# Editing a nanobody against Thermotoga archease

The target was the protein archease from Thermotoga: MRKPIEHTADIAYEISGNSYEELLEEARNILLEEEGIVLDTEEKEKMYPLEETEDAFFDTVNDWILEISKGWAPWRIKREGNELKVTFRKIRKKEGTEIKALTYHLLKFERDGDVLKTKVVFDT

The starting nanobody, numbered sequentially along its chain, was: QVQLVESGGGVVQPGRSLRLSCAASGFTVSTANVGWYRQAPGKQRELVARISGQFSTINYADSVKGRFTISRDNSKNTMYLQMNSLKPEDTAVYYCAALVVDPYDIVEVHWGQGTQVTVSS

Predicted structure:
């Protein structure tokens, strides 16, 4: 194989929302879009802590990436008391770039009024 | 059945405005995750703006915040991107996209064909 200029690429976005859950929804959208995931109808649920920290976000999104490797992608996110209920759908197919991890690089929640934002950098 | 048709692209001078339209059929824009993406020559496609269907949250790429506005008109099943204060670095093919639940409850991202925006003097 010829030595390429860049074959290992990070995918990076700035995401924002009015709440922690909305940041998680944007992370979900990135996973579905970049990996070209088509969701089937079978569902399962997992509960995650509602701690609203970079560490909890990192752990949650990386658990989602693990679930994708097992054939399940996050679809619905709902606050239930002090927890988040995430409904996963079975993956029918994937046609895009595999995302292997969310990194801590540039992961820092910043608040501007009601808007919560961070950069997210994924390894591919 | 699902279709997204972009219009409104063109060649404009820096500092001018354009409004892109995306007419949707086969699903309801008001309840879908909908957005605009762009791809410049030699670059990966990037998110420009998105309206989340679950929370109706609007997100912008940092490079366009304050200059671009995404909106939708549910009565016309159409979404828009108002692009003000255009810069040469905004030159790209612009795509509308939607994360759609089809009648069989399958979820998939659908893309339009794209519309060219060129900002040059």
């Amino acid at each position: 194989m010829r030595k390429p200029i860049e074959h290992t690429a990070d995918i990076a976005y700035e995401i924002s929302g009015n709440s922690y859950e909305e940041l998680l929804e944007e992370a979900r959208n990135i996973l579905l879009e970049e990996e070209g995931i088509v969701l089937d109808t079978e569902e399962k649920e997992k509960m995650y802590p509602l701690e609203e920290t970079e560490d909890a976000f990192f752990d949650t999104v990386n658990d989602w990436i693990l679930e994708i490797s097992k054939g399940w992608a996050p679809w619905r996110i709902k606050r239930e008391g002090n927890e988040l209920k995430v409904t996963f759908r079975k993956i029918r197919k994937k046609e895009g770039t595999e995302i292997k991890a969310l990194t801590y690089h540039l992961l820092k929640f910043e608040r501007d009024g009601d808007v919560l934002k961070t950069k997210v950098v994924f390894d591919t | 059945q699902v279709q997204l048709v972009e219009s409104g692209g063109g060649v404009v001078q820096p500092g001018r405005s354009l409004r892109l339209s995306c007419a949707a059929s086969g699903f309801t824009v008001s309840t879908a995750n909908v957005g605009w993406y762009r791809q410049a020559p030699g670059k990966q496609r990037e998110l420009v703006a998105r309206i989340s269907g679950q929370f109706s949250t609007i997100n912008y790429a940092d490079s366009v915040k304050g200059r671009f506005t995404i909106s939708r008109d549910n009565s016309k099943n159409t979404m828009y991107l108002q692009m003000n204060s255009l810069k040469p670095e905004d030159t790209a093919v612009y795509y509308c996209a939607a994360l759609v639940v089809d009648p069989y409850d399958i979820v998939e991202v659908h893309w339009g064909q794209g519309t060219q925006v060129t900002v040059s003097s």

All structures and binding effects described here were predicted by computation, and none is an experimental finding.

## 1. p.Glu108Pro

The p.Glu108Pro edit was predicted to hurt binding severely. In the parent, the best design so far, Glu108 of CDR3 rested against target Val38, but the variant could not be placed reliably on the target. Proline restricts the backbone and may have disturbed the neighbouring main-chain hydrogen bond between binder Val107 and target Leu39.

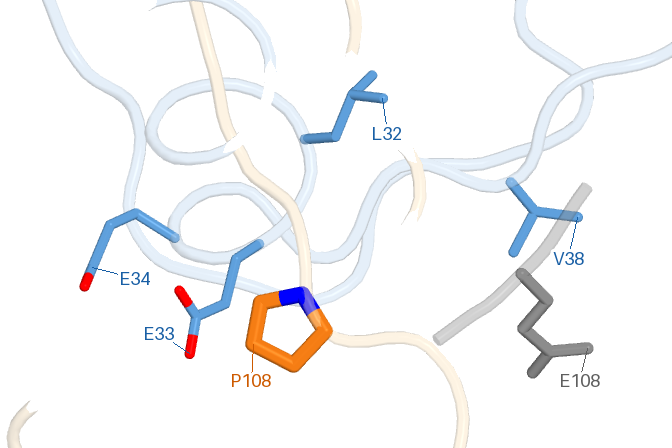
The p.Glu108Pro edit is overlaid on the parent's pose, with the old side chain gray, the new one orange, and target Leu32, Glu33, Glu34 and Val38 blue. Here and below, any dashes link polar atoms that lie close in one sampled model; the text follows the consensus of the predictions, so the two can differ.

## 2. p.Asn33Lys

Next came p.Asn33Lys, which gave a much looser predicted binder than the parent. Asn33 of CDR1 had only grazed target Glu25, Arg28 and Asn29, and with lysine no convincing complex emerged. A long, positive side chain may have been hard to accommodate beside the target's arginine.

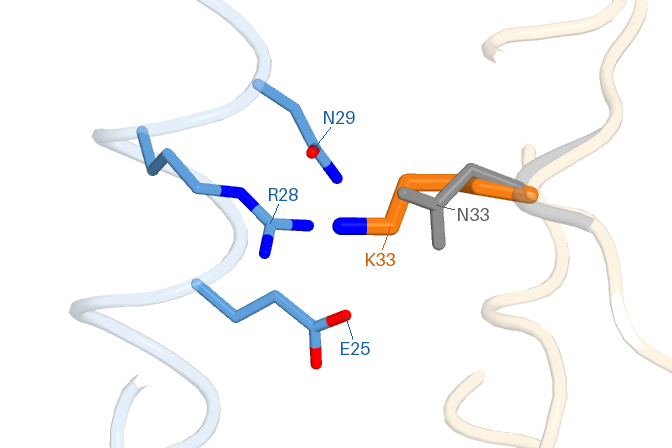
The p.Asn33Lys edit is overlaid on the parent's pose near target Glu25, Arg28 and Asn29.

## 3. p.Val101Ile

Taken alone, p.Val101Ile was expected to bind far less tightly than the parent. Val101 of CDR3 had leaned on target Trp75, whereas the variant had no dependable binding arrangement. Isoleucine adds just one methylene group, and the contacts did not explain so large a loss.

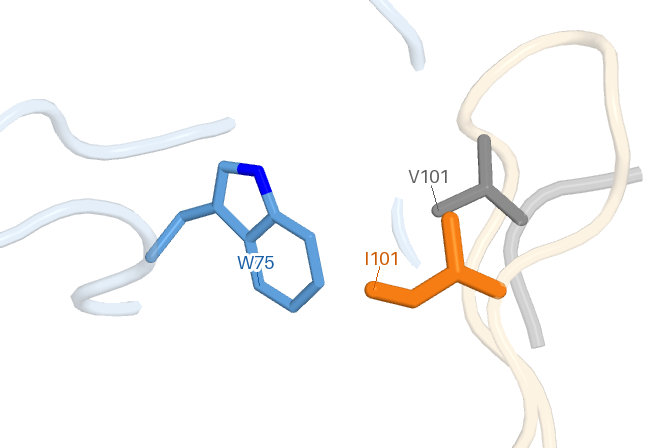
The p.Val101Ile edit is shown beside target Trp75.

## 4. p.Leu99Ile

The p.Leu99Ile variant looked like an improvement in predicted binding and became the parent. Leu99 of CDR3 had touched target Trp75; isoleucine kept that contact and also met target Asn29, Leu32 and Glu33. Moving the side-chain branch closer to the backbone probably gave a better fit against this helix.

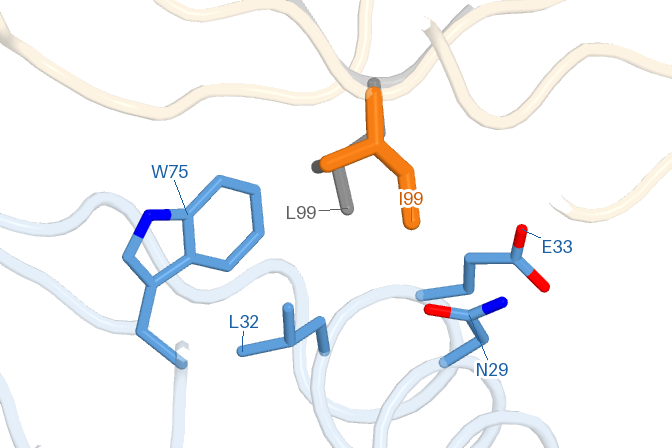
The p.Leu99Ile edit is shown among target Asn29, Leu32, Glu33 and Trp75.

## 5. p.Asn33Arg, p.Arg50Phe and p.Asn59Leu

Between the parent and the variant carrying p.Asn33Arg, p.Arg50Phe and p.Asn59Leu, the better predicted binder was the parent, by far. Binder Asn33 had hydrogen-bonded to target Asn29. In CDR2, Arg50 had formed salt bridges with target Glu26 and Glu33, and Asn59 had hydrogen-bonded to the backbone of target Ser16.

The variant could not be positioned with confidence. Phenylalanine and leucine side chains cannot replace those polar bonds, although no single edit could be blamed.

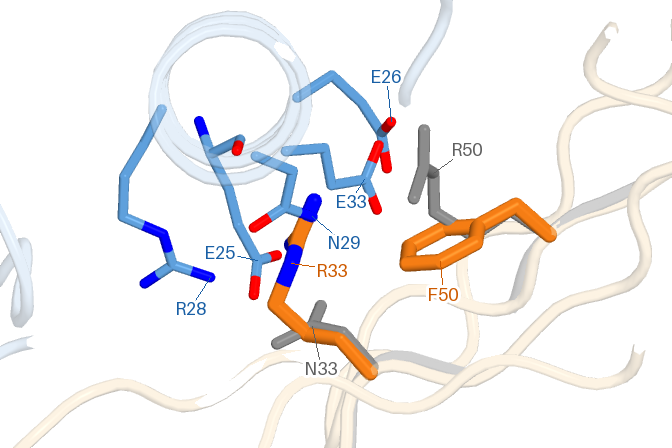
The p.Asn33Arg and p.Arg50Phe edits are overlaid on the parent's pose near target Glu25, Glu26, Arg28, Asn29 and Glu33.

## 6. p.Val101Glu, p.Tyr104Arg and p.Asp105Gly

The verdict on p.Val101Glu, p.Tyr104Arg and p.Asp105Gly together was improved predicted binding, and all three CDR3 edits were carried forward. Binder position 101 traded contact with target Trp75 for salt bridges to target Arg76 and Arg89. Binder position 104, which had brushed target Thr41, now put a positive charge near target Arg92, a potential repulsion.

Glycine at binder position 105 gave up a salt bridge to target Arg89 but kept the backbone hydrogen bond to it. This variant alone could not show which edit mattered.

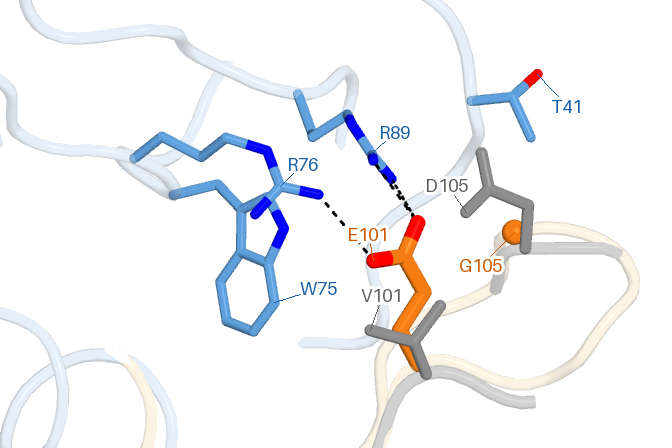
The p.Asp105Gly and p.Val101Glu edits are shown with target Thr41, Trp75, Arg76 and Arg89.

## 7. p.Thr57Ser

The p.Thr57Ser edit was neutral for predicted binding and was not kept. Thr57 of CDR2 had hydrogen-bonded to target Glu22, while serine simply lay against it, suggesting that the bond contributed little.

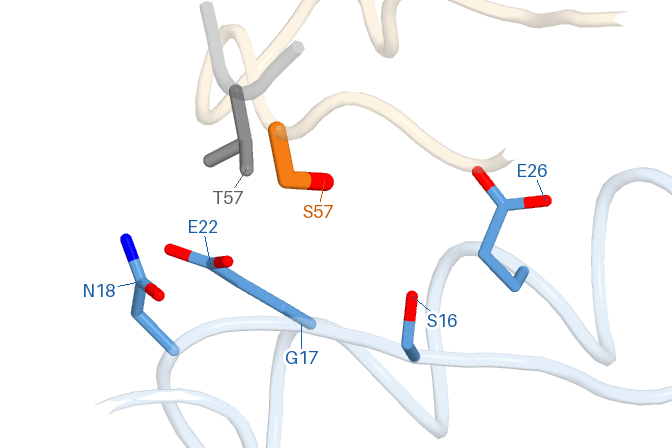
The p.Thr57Ser edit is shown near target Ser16, Asn18, Glu22 and Glu26.

## 8. p.Arg50Tyr

With p.Arg50Tyr, the result was a looser predicted binder than the parent. Tyrosine touched target Glu26 and hydrogen-bonded to target Asn29, but the salt bridges to target Glu26 and Glu33 were gone. A neutral ring seemed a poor match for this acidic patch. Nearby, binder Gln54 lost its hydrogen bonds to target Glu25 and Ile77, and binder Phe55 lost contact with target Glu21.

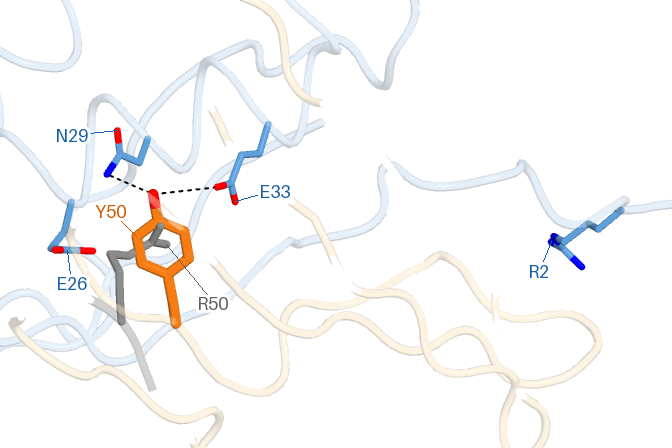
The p.Arg50Tyr edit is shown with target Arg2, Glu26, Asn29 and Glu33.

## 9. p.Arg50Lys

On its own, p.Arg50Lys was expected to bind about as tightly as the parent, which was retained. Lysine preserved both salt bridges, although binder Gln54 and Phe55 lost the same contacts as in the tyrosine variant. That comparison pointed to the missing positive charge as the likelier reason tyrosine had fared worse.

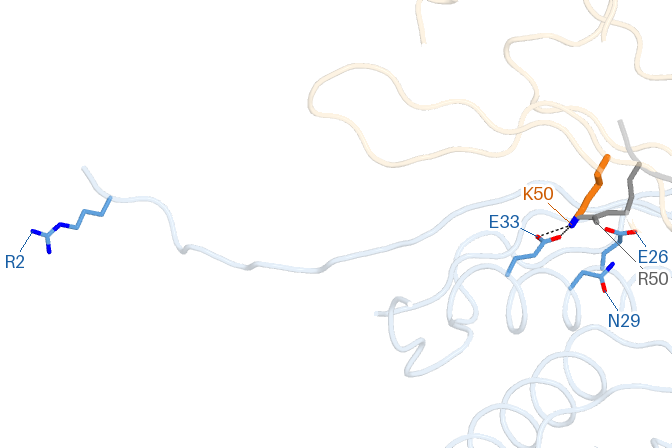
The p.Arg50Lys edit is shown with target Arg2, Glu26, Asn29 and Glu33.

## 10. p.Gly105Asp

The p.Gly105Asp reversion looked like a large step backward in predicted binding. The backbone hydrogen bond to target Arg89 survived, binder Glu101 gained contact with target Trp75, and binder Gln54 lost its bond to target Glu25.

These shifts hardly explained the loss, but the reversion isolated glycine as important in this parent. Perhaps the loop needed its flexibility, or aspartate was unfavorable once Glu101 had brought another negative charge into CDR3.

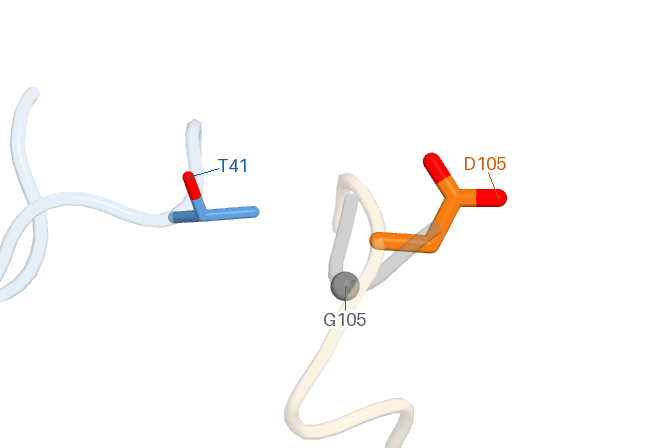
The p.Gly105Asp edit is shown beside target Thr41.

## 11. p.Phe55Lys

Of the parent and the p.Phe55Lys variant, neither was the better predicted binder, so phenylalanine stayed. Its ring in CDR2 had lain across target Glu21, Glu22 and Glu25. Lysine instead formed a salt bridge with Glu22, while binder Ser52 and Gln54 lost hydrogen bonds. The gain and losses may have cancelled.

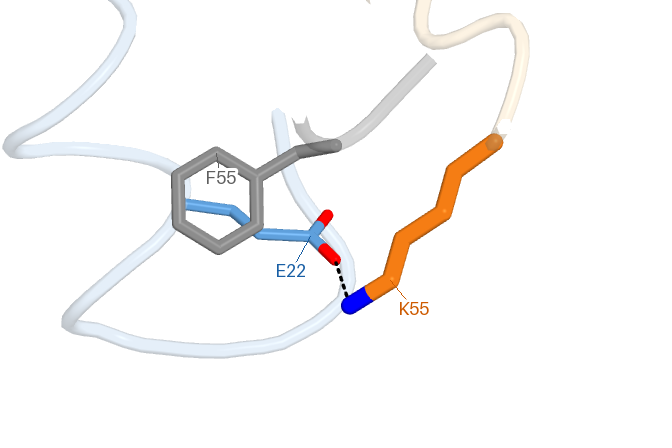
The p.Phe55Lys edit is shown beside target Glu22, with the parent overlaid on the variant's pose.

## 12. p.Val109Ala

For p.Val109Ala, the computed verdict was improved binding, and the variant became the parent. Both side chains at this CDR3 position touched target Glu33. The new contacts arose in the framework: Tyr37 met target Tyr13, Gln44 hydrogen-bonded to the backbone of target Asp10, and Arg45 formed a salt bridge with target Glu34. A smaller side chain may have let the framework settle closer, though binder Gln54 lost its bond to target Glu25.

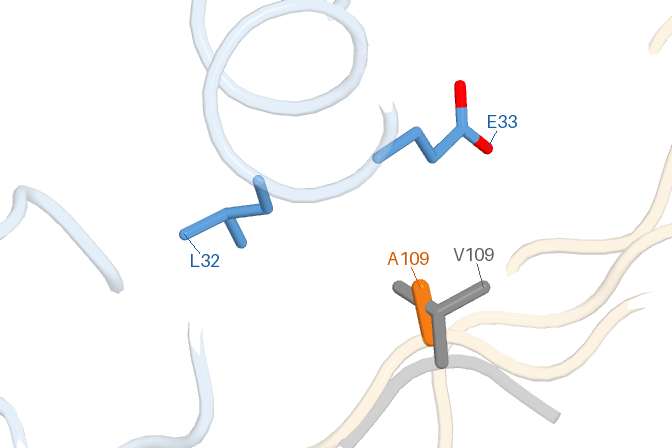
The p.Val109Ala edit is shown with target Leu32 and Glu33.

## 13. p.Val107Tyr

The p.Val107Tyr edit was predicted to damage binding badly. Val107 of CDR3 had paired its backbone with target Leu39 and nestled against both that residue and target Trp75. No reliable complex was found with tyrosine, whose ring was probably too large for the space.

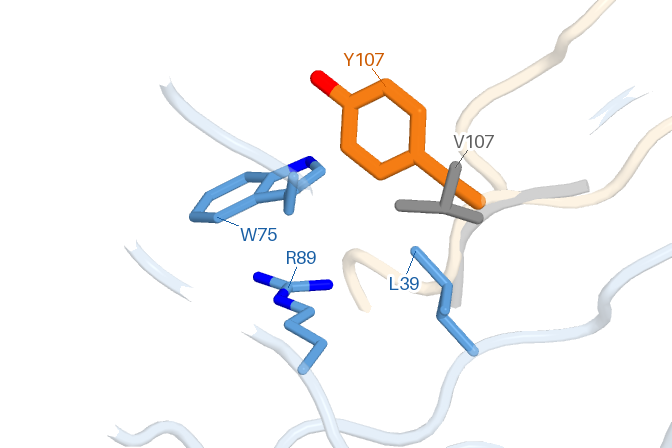
The p.Val107Tyr edit is shown among target Leu39, Trp75 and Arg89.

## 14. p.Asn33Thr

Evaluating p.Asn33Thr gave a predicted binder about as tight as the parent, and the edit was dropped. Like asparagine, threonine only skimmed the target helix. Binder Ser52 gained hydrogen bonds to target Glu26 and Asn29, but the framework contacts gained with Ala109 disappeared. Set beside the lysine result, this suggested that the position tolerated compact, neutral residues.

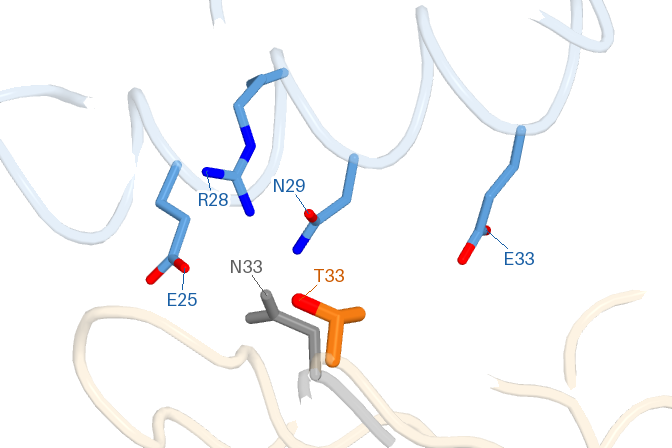
The p.Asn33Thr edit is shown near target Glu25, Arg28, Asn29 and Glu33.

## 15. p.Val107Trp

By itself, p.Val107Trp was expected to bind far less tightly than the parent. Valine's contacts with target Leu39 and Trp75 gave way to an uncertain placement of the whole binder. As with tyrosine, aromatic bulk may have prevented the backbones from pairing.

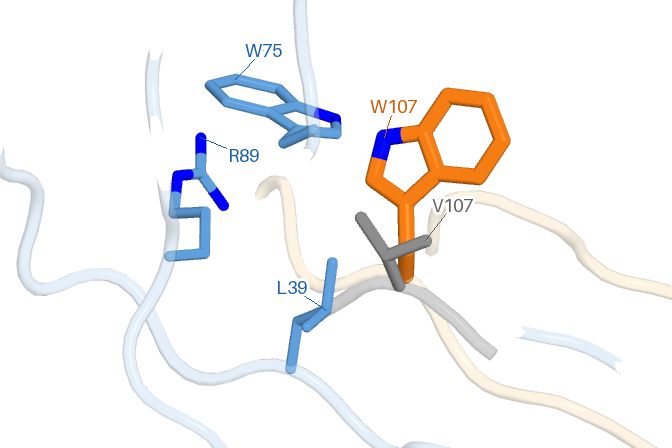
The p.Val107Trp edit is shown among target Leu39, Trp75 and Arg89.

## 16. p.Gly53Val

The p.Gly53Val variant looked like a gain in modelled binding and was carried forward. Gly53 of CDR2 had made only glancing contact with target Glu25, and valine made no steady contact at all. Binder Gln44 exchanged its bond to target Asp10 for contact with target Ala12. The contacts did not explain the gain, though valine may have stiffened the loop.

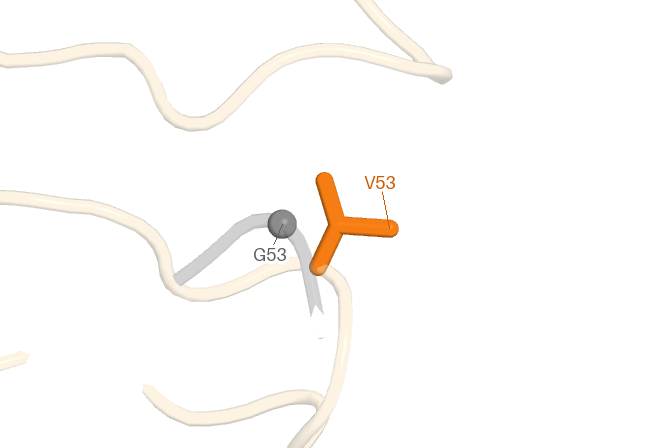
The p.Gly53Val edit is shown with no target residue close enough to draw.

## 17. p.Ile99Leu, p.Glu101Val and p.Arg104Asp

Between the parent and the variant combining p.Ile99Leu, p.Glu101Val and p.Arg104Asp, the parent was much the better predicted binder. Binder position 99 lost its close fit against the target helix and Trp75, and position 101 lost its salt bridge to target Arg89. Binder Asp104 removed the like-charge pairing with target Arg92 but scarcely reached target Thr41. Framework contacts with target Ala12 and Tyr13 also vanished. The loss was consistent with the earlier preference for Ile99, but could not be assigned to one edit.

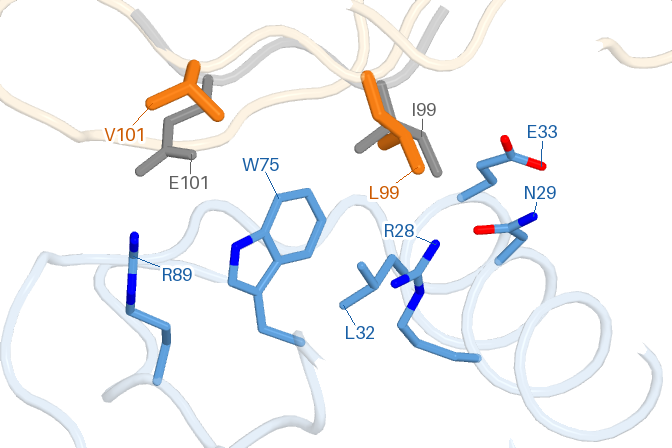
The p.Ile99Leu and p.Glu101Val edits are shown with target Arg28, Asn29, Leu32, Glu33, Trp75 and Arg89.

## The best design and what the predictions favored

The best design overall was variant 16: QVQLVESGGGVVQPGRSLRLSCAASGFTVSTANVGWYRQAPGKQRELVARISVQFSTINYADSVKGRFTISRDNSKNTMYLQMNSLKPEDTAVYYCAAIVEDPRGIVEAHWGQGTQVTVSS

It carried p.Gly53Val, p.Leu99Ile, p.Val101Glu, p.Tyr104Arg, p.Asp105Gly and p.Val109Ala. Its predicted binding was far better than that of the starting nanobody, and its interface was modelled with confidence.

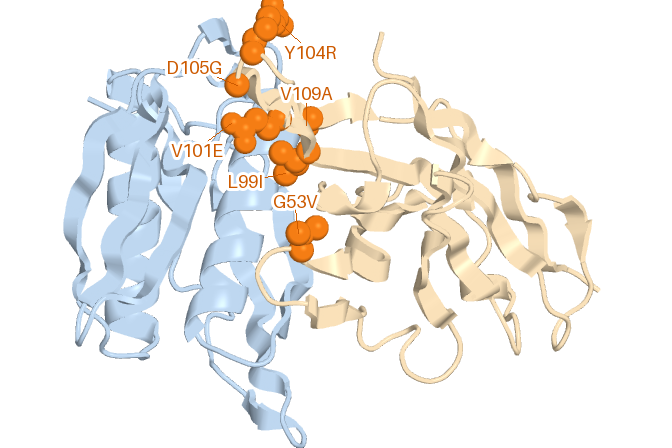
The final complex is shown with the target pale blue, the binder pale orange, and side chains that differ from the start as orange spheres.

In CDR3, the predictions favored compact hydrophobic side chains: Ile99 against the target helix and Trp75, Val107 paired with target Leu39, and Ala109 beside target Glu33. They also favored Gly105 in a loop where Glu101 bridged to target Arg89, although the separate value of Glu101 and Arg104 remained untested. In CDR2, they favored a positive charge at position 50, either arginine or lysine, facing target Glu26 and Glu33, and valine over glycine at 53. Binder positions 55 and 57 tolerated the substitutions tried.

The binder changes to avoid, according to the predictions, were large aromatics at 107, proline at 108, lysine at 33, isoleucine at 101, aspartate at 105 alongside Glu101 and Arg104, and loss of the positive charge at 50.